# Interface swaps in an antibody Fv directed at CinA

The antibody Fv covered a largely helical surface of the CinA protein, where a hydrophobic patch lay among charged and polar side chains and beside short stretches of loop.

Target sequence: MISKKKITISVAESCTGGLLGAAITSVPGSSEYFFGGVVTYSNDSKENILKVQKSSMMMNGAVSKETAESMASGVRELFGTDIAISITGIAGPGGGTDVKPVGLVWMGVSTKDGNFAKKFNFKGNRDKIRSSAVDSALRLLIETINDLG

Starting Fv: VH: DVQLQESGPSLVKPSQTLSLTCSVTGDDQSPGSKSWIRKFPGNRLEYMGYVKHNGKSYYNPSLKSRISITRDTSKNQYYLDLNSVTTEDTATYYCANYFFEYWGQGTLVTVSA VL: DIVLTQSPATLSVTPGNSVSLSCRASQSTILIIHWYQQKSHESPRLLIKFTALRDSGIPSRFSGSGSGTDFTLSINSVETEDFGMYFCQQIFGRPWTFGGGTKLEIK

Predicted complex (target, then binder):
Amino acid sequence: MISKKKITISVAESCTGGLLGAAITSVPGSSEYFFGGVVTYSNDSKENILKVQKSSMMMNGAVSKETAESMASGVRELFGTDIAISITGIAGPGGGTDVKPVGLVWMGVSTKDGNFAKKFNFKGNRDKIRSSAVDSALRLLIETINDLG
Amino acid sequence: DVQLQESGPSLVKPSQTLSLTCSVTGDDQSPGSKSWIRKFPGNRLEYMGYVKHNGKSYYNPSLKSRISITRDTSKNQYYLDLNSVTTEDTATYYCANYFFEYWGQGTLVTVSA
Amino acid sequence: DIVLTQSPATLSVTPGNSVSLSCRASQSTILIIHWYQQKSHESPRLLIKFTALRDSGIPSRFSGSGSGTDFTLSINSVETEDFGMYFCQQIFGRPWTFGGGTKLEIK
Repeated sequence: MISKKKITISVAESCTGGLLGAAITSVPGSSEYFFGGVVTYSNDSKENILKVQKSSMMMNGAVSKETAESMASGVRELFGTDIAISITGIAGPGGGTDVKPVGLVWMGVSTKDGNFAKKFNFKGNRDKIRSSAVDSALRLLIETINDLG
Repeated sequence: DVQLQESGPSLVKPSQTLSLTCSVTGDDQSPGSKSWIRKFPGNRLEYMGYVKHNGKSYYNPSLKSRISITRDTSKNQYYLDLNSVTTEDTATYYCANYFFEYWGQGTLVTVSA
Repeated sequence: DIVLTQSPATLSVTPGNSVSLSCRASQSTILIIHWYQQKSHESPRLLIKFTALRDSGIPSRFSGSGSGTDFTLSINSVETEDFGMYFCQQIFGRPWTFGGGTKLEIK
């Protein structure tokens, strides 16, 4: 019987500051599938580490569908994994606008089948927004795993 | 807060179709996506399937030819149809959010002649 | 289908003591385990999601751990409200499956 191929995962975080990676690694044995991640908290780090185009961030903003997709694609290539999840958003208490309010979070997904992103509007203070983002990213990861296989 | 409530008949005859409705009220964290689960006598739980917000459904292969899960997003209702029931389909039926954070109260359906 | 085997089937414990409930999977892949509590005449209540993360409002005496094929729900200092059935569930491979349950009862 041929064993099912192991699925590998990497992450790119901004507003969550490493909380997604911490949640994944809190499970012993996660090193079998989790290759790692980066915290690209500044726009410069998104460009320099993940190769997110500066022009795209200037046009669309760091918290956008386009940036989330580019972050996911960049980290997937950087770690050479089957799946990558990215998170970029506005955790507050400041930094929001009428168009992009506090609690706006985009999550990118990159797989062999392409890239897409999902938009979230979380409520609560900074801690709640960050923890809700981690929870939703884990759900999105599981959904992606099930869709691939 | 979100509340899920199953409704439908408590008694269904063999060979008939079991039809259940899940009504969702409150602050739903998974709108458009719901799962159905049943618990047999003897505490065995079986995942039946889901419908997702993008309209796609998944059915447990053990039920695939007999099951349909549909929804009406304007009514915020989700429907389970299980065709050609037998006494082996006697169970408590639950609806739940897609990732099981919230469950309905469950409804016991007895299949008996 | 991925089979989850829970053990023991029944666990008798004096309140204040700590217990561990076992869930063993038939396959060794990436397994994401949820844990549920179900008391008599109630619906299941999600306790632990994604193997180790407590759901909102779940007391800190509950914790989850494990990897590969072996997963554990731990309850430190069991309280009288904790008695009931406990189920594990995998959500990695469809169809998503549940374990047979462990009944936690007063000793």

All structures and binding effects described here came from computation alone, not from measurement. Numbering is sequential along each chain and follows no antibody scheme. Binder residues are labelled heavy or light, and unlabelled residues belong to the target. Each mutant was built on, and compared with, the best design so far, called the reference.

## 1. Heavy Asp27 to Asn and heavy Tyr98 to Phe

Benchmarked against the starting design, this mutant ranked lower for predicted binding and was dropped. Heavy Asp27 had only grazed Lys123, as heavy Tyr98 had Glu143. The swaps removed a charge and a hydroxyl, but the mutant could not be placed reliably on the target, leaving the loss unexplained.

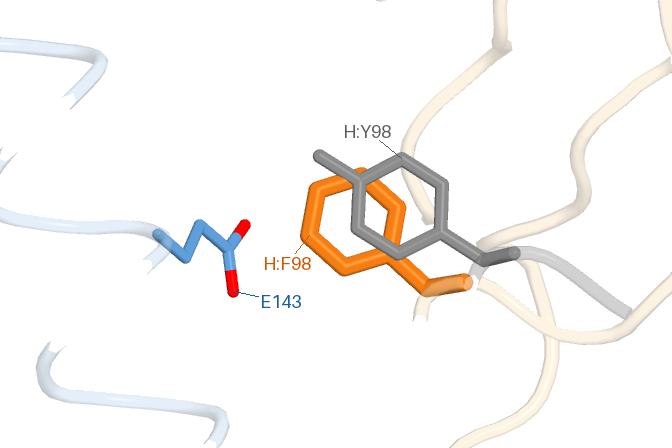
Heavy Tyr98 to Phe beside Glu143, with the old side chain in gray, the new one in orange and the target in blue. In every panel, a dashed line is a polar contact in that particular model; some don't hold up in repeat predictions, and the text doesn't count them.

## 2. Light Ile91 to Thr

Light Ile91 to Thr greatly improved predicted binding, and the mutant became the reference. In CDR-L3, the isoleucine had rested against Ile142 while its backbone hydrogen-bonded to Asn146. Threonine kept only the bond. Elsewhere, light Leu31 reached Gly29, and light Ala52 and light Leu53 reached Val27. The smaller, more polar side chain may have let the neighboring loops settle closer to the target.

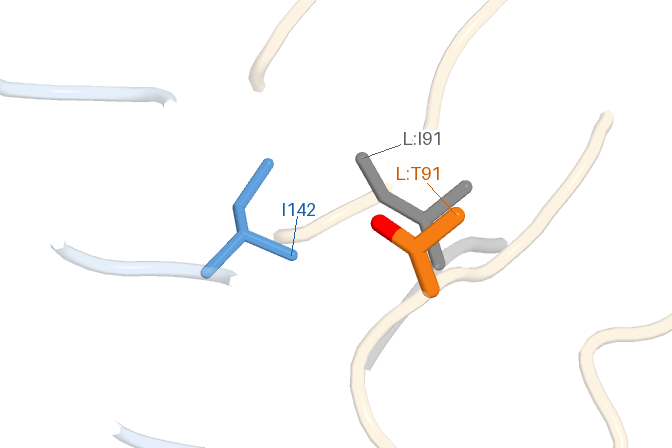
Light Ile91 to Thr beside Ile142.

## 3. Light Phe50 to Gly and light Gly93 to Asp

Modeling suggested that the binder lost much of its affinity upon these swaps, and neither was kept. Light Phe50 in CDR-L2 had covered Leu138 and Ile142, whereas light Gly93 had only skimmed Lys4 and Asn146. Removing a ring from the hydrophobic patch was a plausible cause, but the swaps were not separated and the mutant gave no dependable structure of the complex.

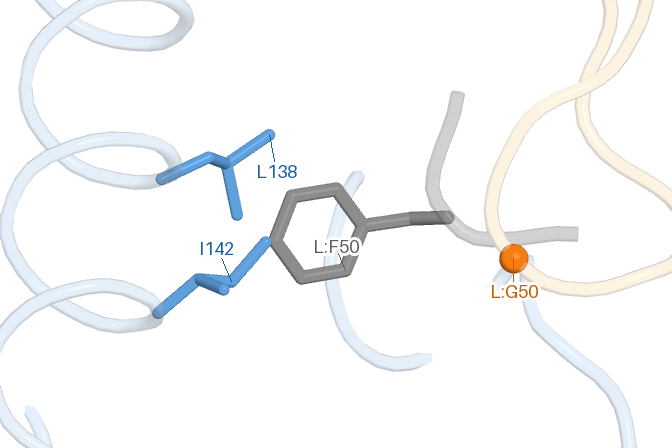
Light Phe50 to Gly beside Leu138 and Ile142.

## 4. Light Lys49 to His

Computation placed light Lys49 to His about level with the reference, so lysine stayed. This framework lysine had formed a salt bridge with Asp135 but sat near the like-charged Arg139. Histidine touched Asp135 without the bridge, and light-chain contacts with Val27, Gly29 and Ile142 were lost. Reduced repulsion may have offset these losses.

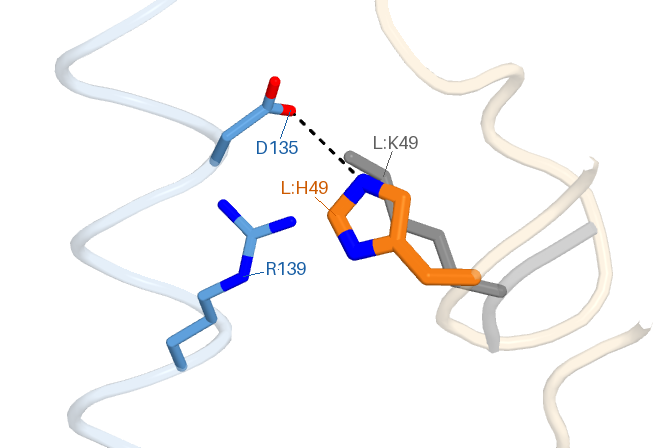
Light Lys49 to His beside Asp135 and Arg139.

## 5. Heavy His53 to Asp and light Phe92 to Lys

This pair was predicted to be strongly unfavorable and was discarded. Light Phe92 had lain against Lys4 and Ile145, whereas lysine scarcely reached Ile145 and Asn146. Heavy position 53 in CDR-H2 stayed marginal, moving from Glu143 to Lys118. The Fv shifted and lost contacts with Val27, Gly29 and Glu143. Replacing a ring with a positive charge near Lys4 may have contributed, although neither swap was tested alone.

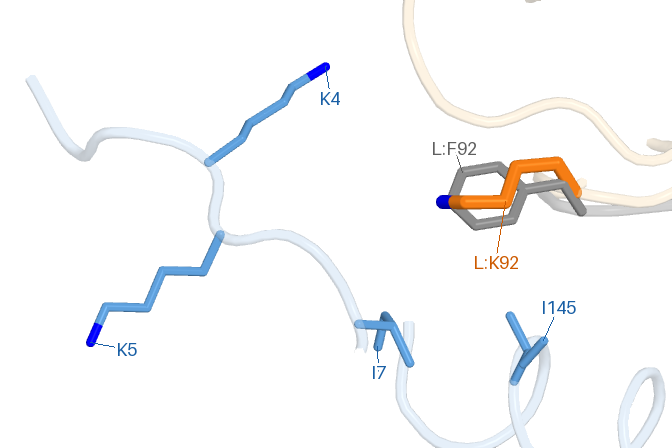
Light Phe92 to Lys among Lys4, Lys5, Ile7 and Ile145.

## 6. Light Ile30 to Met and light Gly93 to Thr

Against the reference, this mutant ranked higher for predicted binding, and both swaps were carried forward. In CDR-L1, methionine preserved the isoleucine's contact with Tyr33 and extended to Ile7, as a longer, flexible hydrophobic chain can. Light Thr93, like the glycine, only brushed Lys4 and Asn146, and heavy Phe99 lost touch with Glu143. The added reach offered an explanation, but the benefit could be assigned only to the pair.

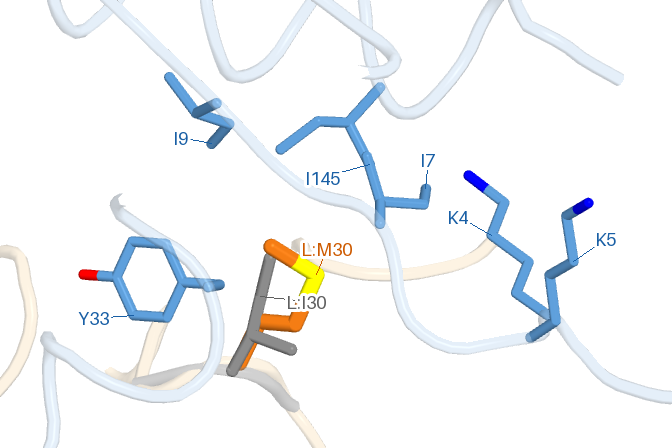
Light Ile30 to Met with nearby target residues, including Ile7, Tyr33 and Ile145.

## 7. Heavy Tyr98 to Asp and light Thr51 to Val

These swaps greatly weakened predicted binding, and the reference stood. Light position 51 in CDR-L2 contacted Val27 with either side chain. Heavy position 98 in CDR-H3 traded a glancing contact with Glu143 for one with Arg139. CDR-H1 even gained contacts with Phe120 and Lys123, including a salt bridge, so the contacts did not account for the decline.

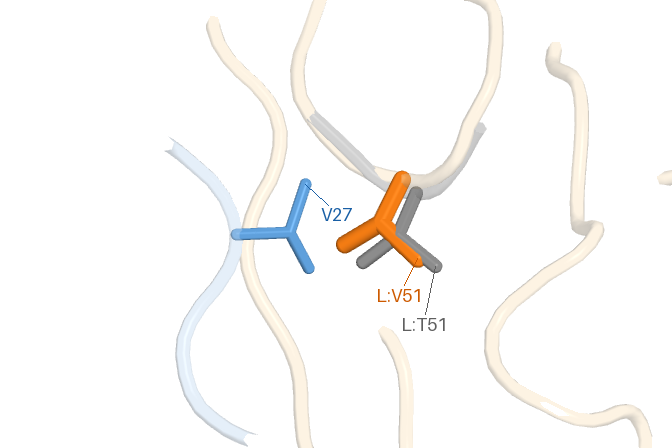
Light Thr51 to Val beside Val27.

## 8. Heavy Phe99 to Trp and light Ala52 to Asn

Modeling suggested that the binder gained affinity with this pair, which gave the new reference. Heavy Phe99 had contacted Arg139 and Ile142, and the larger tryptophan also spanned Glu143. Light Ala52 had hardly met Val27, whereas asparagine hydrogen-bonded to Ser26. Either the broader ring or the new polar bond could have helped.

Elsewhere, light Met30 reached Ile145, light Phe50 reached Arg139, and the light Phe92 backbone bonded to Asn146. Heavy Lys52 lost its salt bridge with Asp147, and light Leu31 left Gly29 and Tyr33.

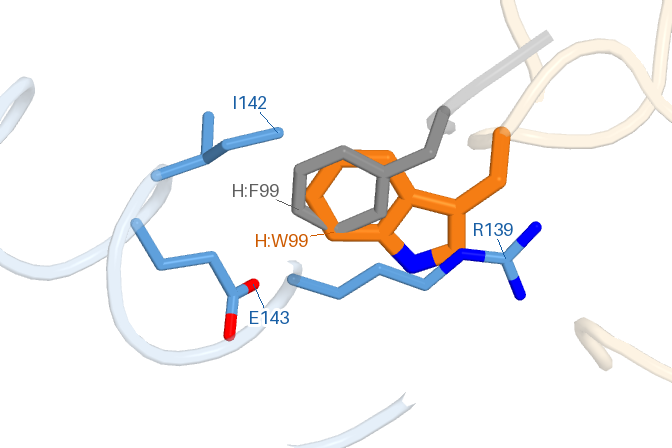
Heavy Phe99 to Trp beside Arg139, Ile142 and Glu143.

## 9. Light Thr91 to Ile

Computation placed the reversion of light Thr91 to Ile far below the reference, so threonine remained. Isoleucine regained Ile142 and kept the backbone bond to Asn146. However, light Leu31 and light Thr51 came away from Val27, and Asp147 exchanged its salt bridge with light Arg94 for one with heavy Lys52. Together with mutant 2, this suggested that bulk here bought a local contact at the expense of the fit around Val27.

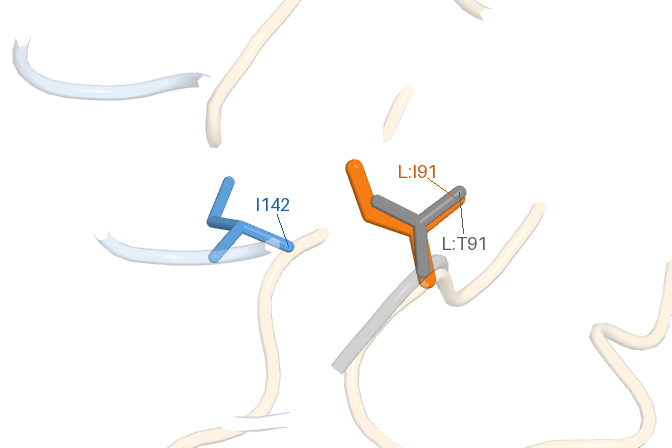
Light Thr91 to Ile beside Ile142.

## 10. Heavy Glu101 to Asp and light Trp96 to Leu

The predicted effect of these swaps was strongly unfavorable, and neither was adopted. The shorter acid in CDR-H3 kept the salt bridge with Arg139. Leucine, which has no side-chain donor, lost the hydrogen bond that light Trp96 had made to Asn146. The backbones of light Phe92 and light Arg94 also lost their bonds to that asparagine, suggesting that the polar network around it mattered.

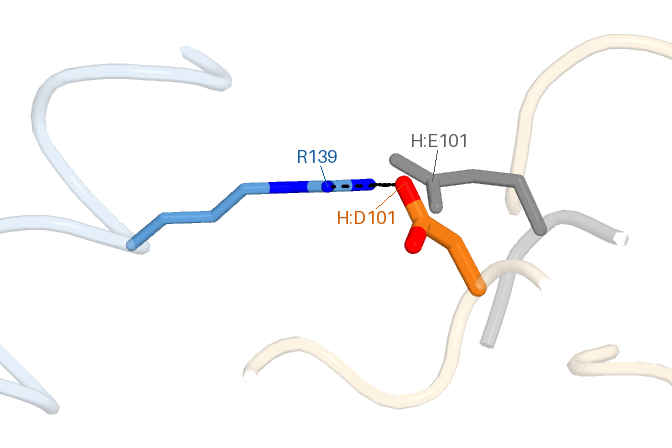
Heavy Glu101 to Asp beside Arg139.

## 11. Heavy Glu101 to Asp

Alone, heavy Glu101 to Asp ranked about equally with the reference for predicted binding, and glutamate was retained. This time the salt bridge with Arg139 dwindled to a faint contact, while light Ser67 gained contact with Pro28. The bridge therefore appeared dispensable, implicating light Trp96 to Leu in the previous loss.

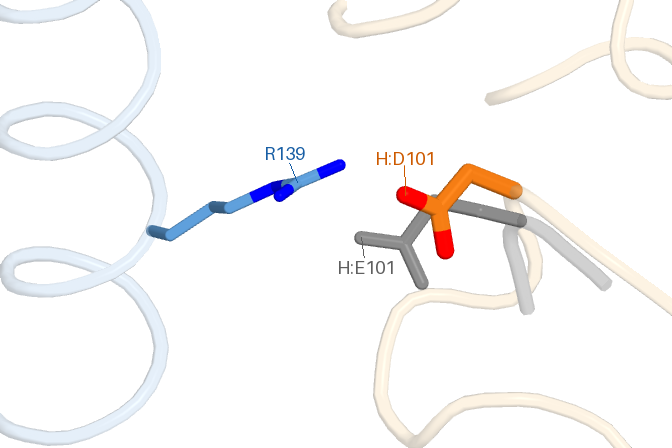
The single swap of heavy Glu101 to Asp beside Arg139.

## 12. Heavy Trp99 to Tyr and light Phe50 to Trp

These aromatic swaps weakened predicted binding and were set aside. Heavy Tyr99 kept Arg139 and hydrogen-bonded to Glu143 but no longer covered Ile142. Light Trp50 kept Leu138 and Ile142, left Arg139, and added Leu141 and a hydrogen bond to Tyr33. Despite other gains, light Met30 lost Ile7, and the backbones of light Phe92 and light Arg94 released Asn146. Resizing the rings may have disturbed the neighboring loops.

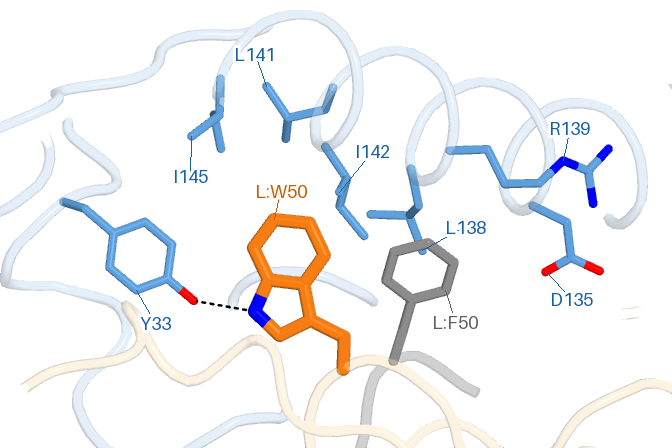
Light Phe50 to Trp with nearby target residues, including Tyr33, Leu138, Arg139, Leu141 and Ile142.

## 13. Light Asn52 to Met and light Trp96 to Tyr

Modeling suggested that the binder lost affinity with these swaps, leaving the reference unchanged. Methionine lay against Ser26 and Val27 but gave up the hydrogen bond to Ser26. Tyrosine still hydrogen-bonded to Asn146, although the light Arg94 backbone no longer did. Either missing bond could have contributed.

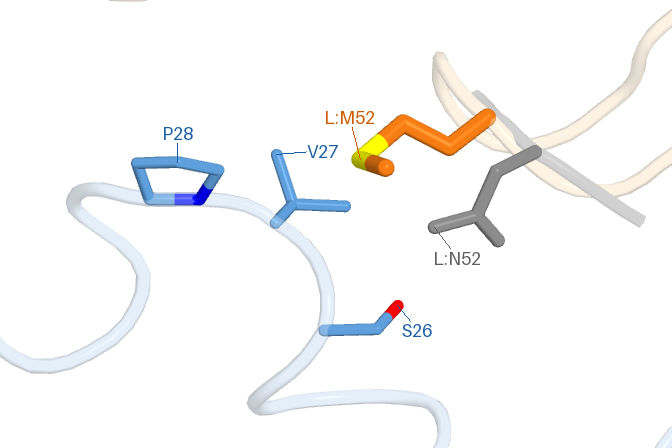
Light Asn52 to Met beside Ser26, Val27 and Pro28.

## 14. Heavy Glu101 to Asp and light Phe92 to Ala

Computation placed this mutant below the reference, and it was not kept. The aspartate again barely reached Arg139. Alanine retained only a trace of the phenylalanine's contact with Ile145 and lost its backbone bond to Asn146. Light Arg94 also lost its backbone bond there, and light Met30 left Ile7. Because the heavy swap had been neutral alone, removal of the ring was the likelier cause.

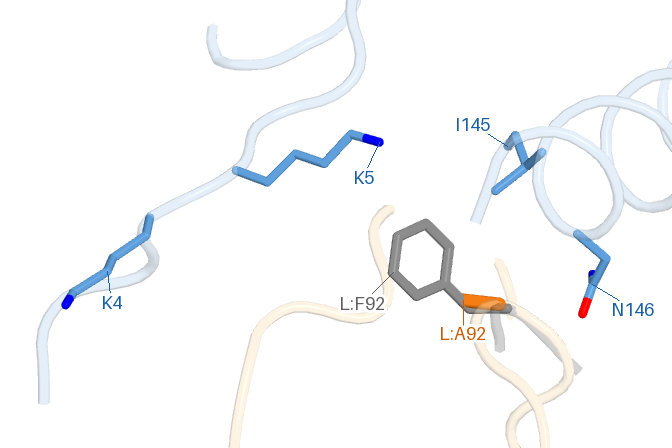
Light Phe92 to Ala among Lys4, Lys5, Ile145 and Asn146.

## The final design and what the predictions favored

Mutant 8 was the best design overall, ranking far above the start for predicted binding, with a confidently modeled interface. It carried heavy Phe99 to Trp, light Ile30 to Met, light Ala52 to Asn, light Ile91 to Thr and light Gly93 to Thr.

Final Fv: VH: DVQLQESGPSLVKPSQTLSLTCSVTGDDQSPGSKSWIRKFPGNRLEYMGYVKHNGKSYYNPSLKSRISITRDTSKNQYYLDLNSVTTEDTATYYCANYWFEYWGQGTLVTVSA VL: DIVLTQSPATLSVTPGNSVSLSCRASQSTMLIIHWYQQKSHESPRLLIKFTNLRDSGIPSRFSGSGSGTDFTLSINSVETEDFGMYFCQQTFTRPWTFGGGTKLEIK

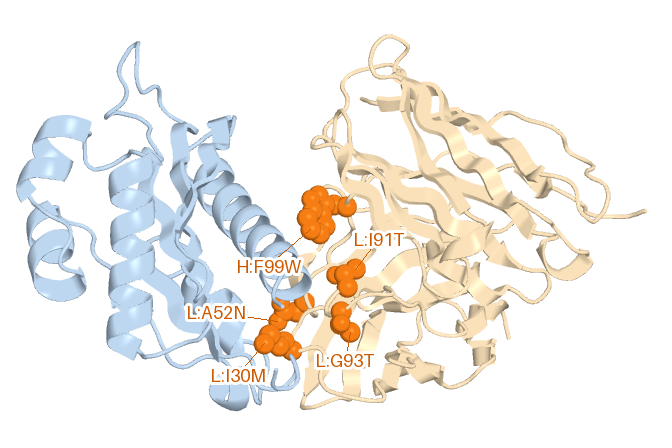
The final complex, with the target in pale blue, the binder in pale orange and the side chains that differ from the start as orange spheres.

The predictions favored aromatic cover for the helix bearing Leu138, Ile142 and Ile145, supplied by heavy Trp99, light Phe50 and light Phe92, with flexible, hydrophobic light Met30 reaching Ile7 and Tyr33. They also favored hydrogen bonds to Asn146 from light Trp96 and the CDR-L3 backbone and, less certainly, to Ser26 from light Asn52. The clearest single preference was for threonine over isoleucine at light position 91. The salt bridges of light Lys49 and heavy Glu101 mattered less, as each could be lost with little predicted effect.

The changes to avoid were isoleucine at light position 91 and, on the evidence of paired swaps, loss of the rings at light positions 50, 92 and 96. Extra local contacts did not improve predicted binding when they came with a looser fit at Val27 or Asn146.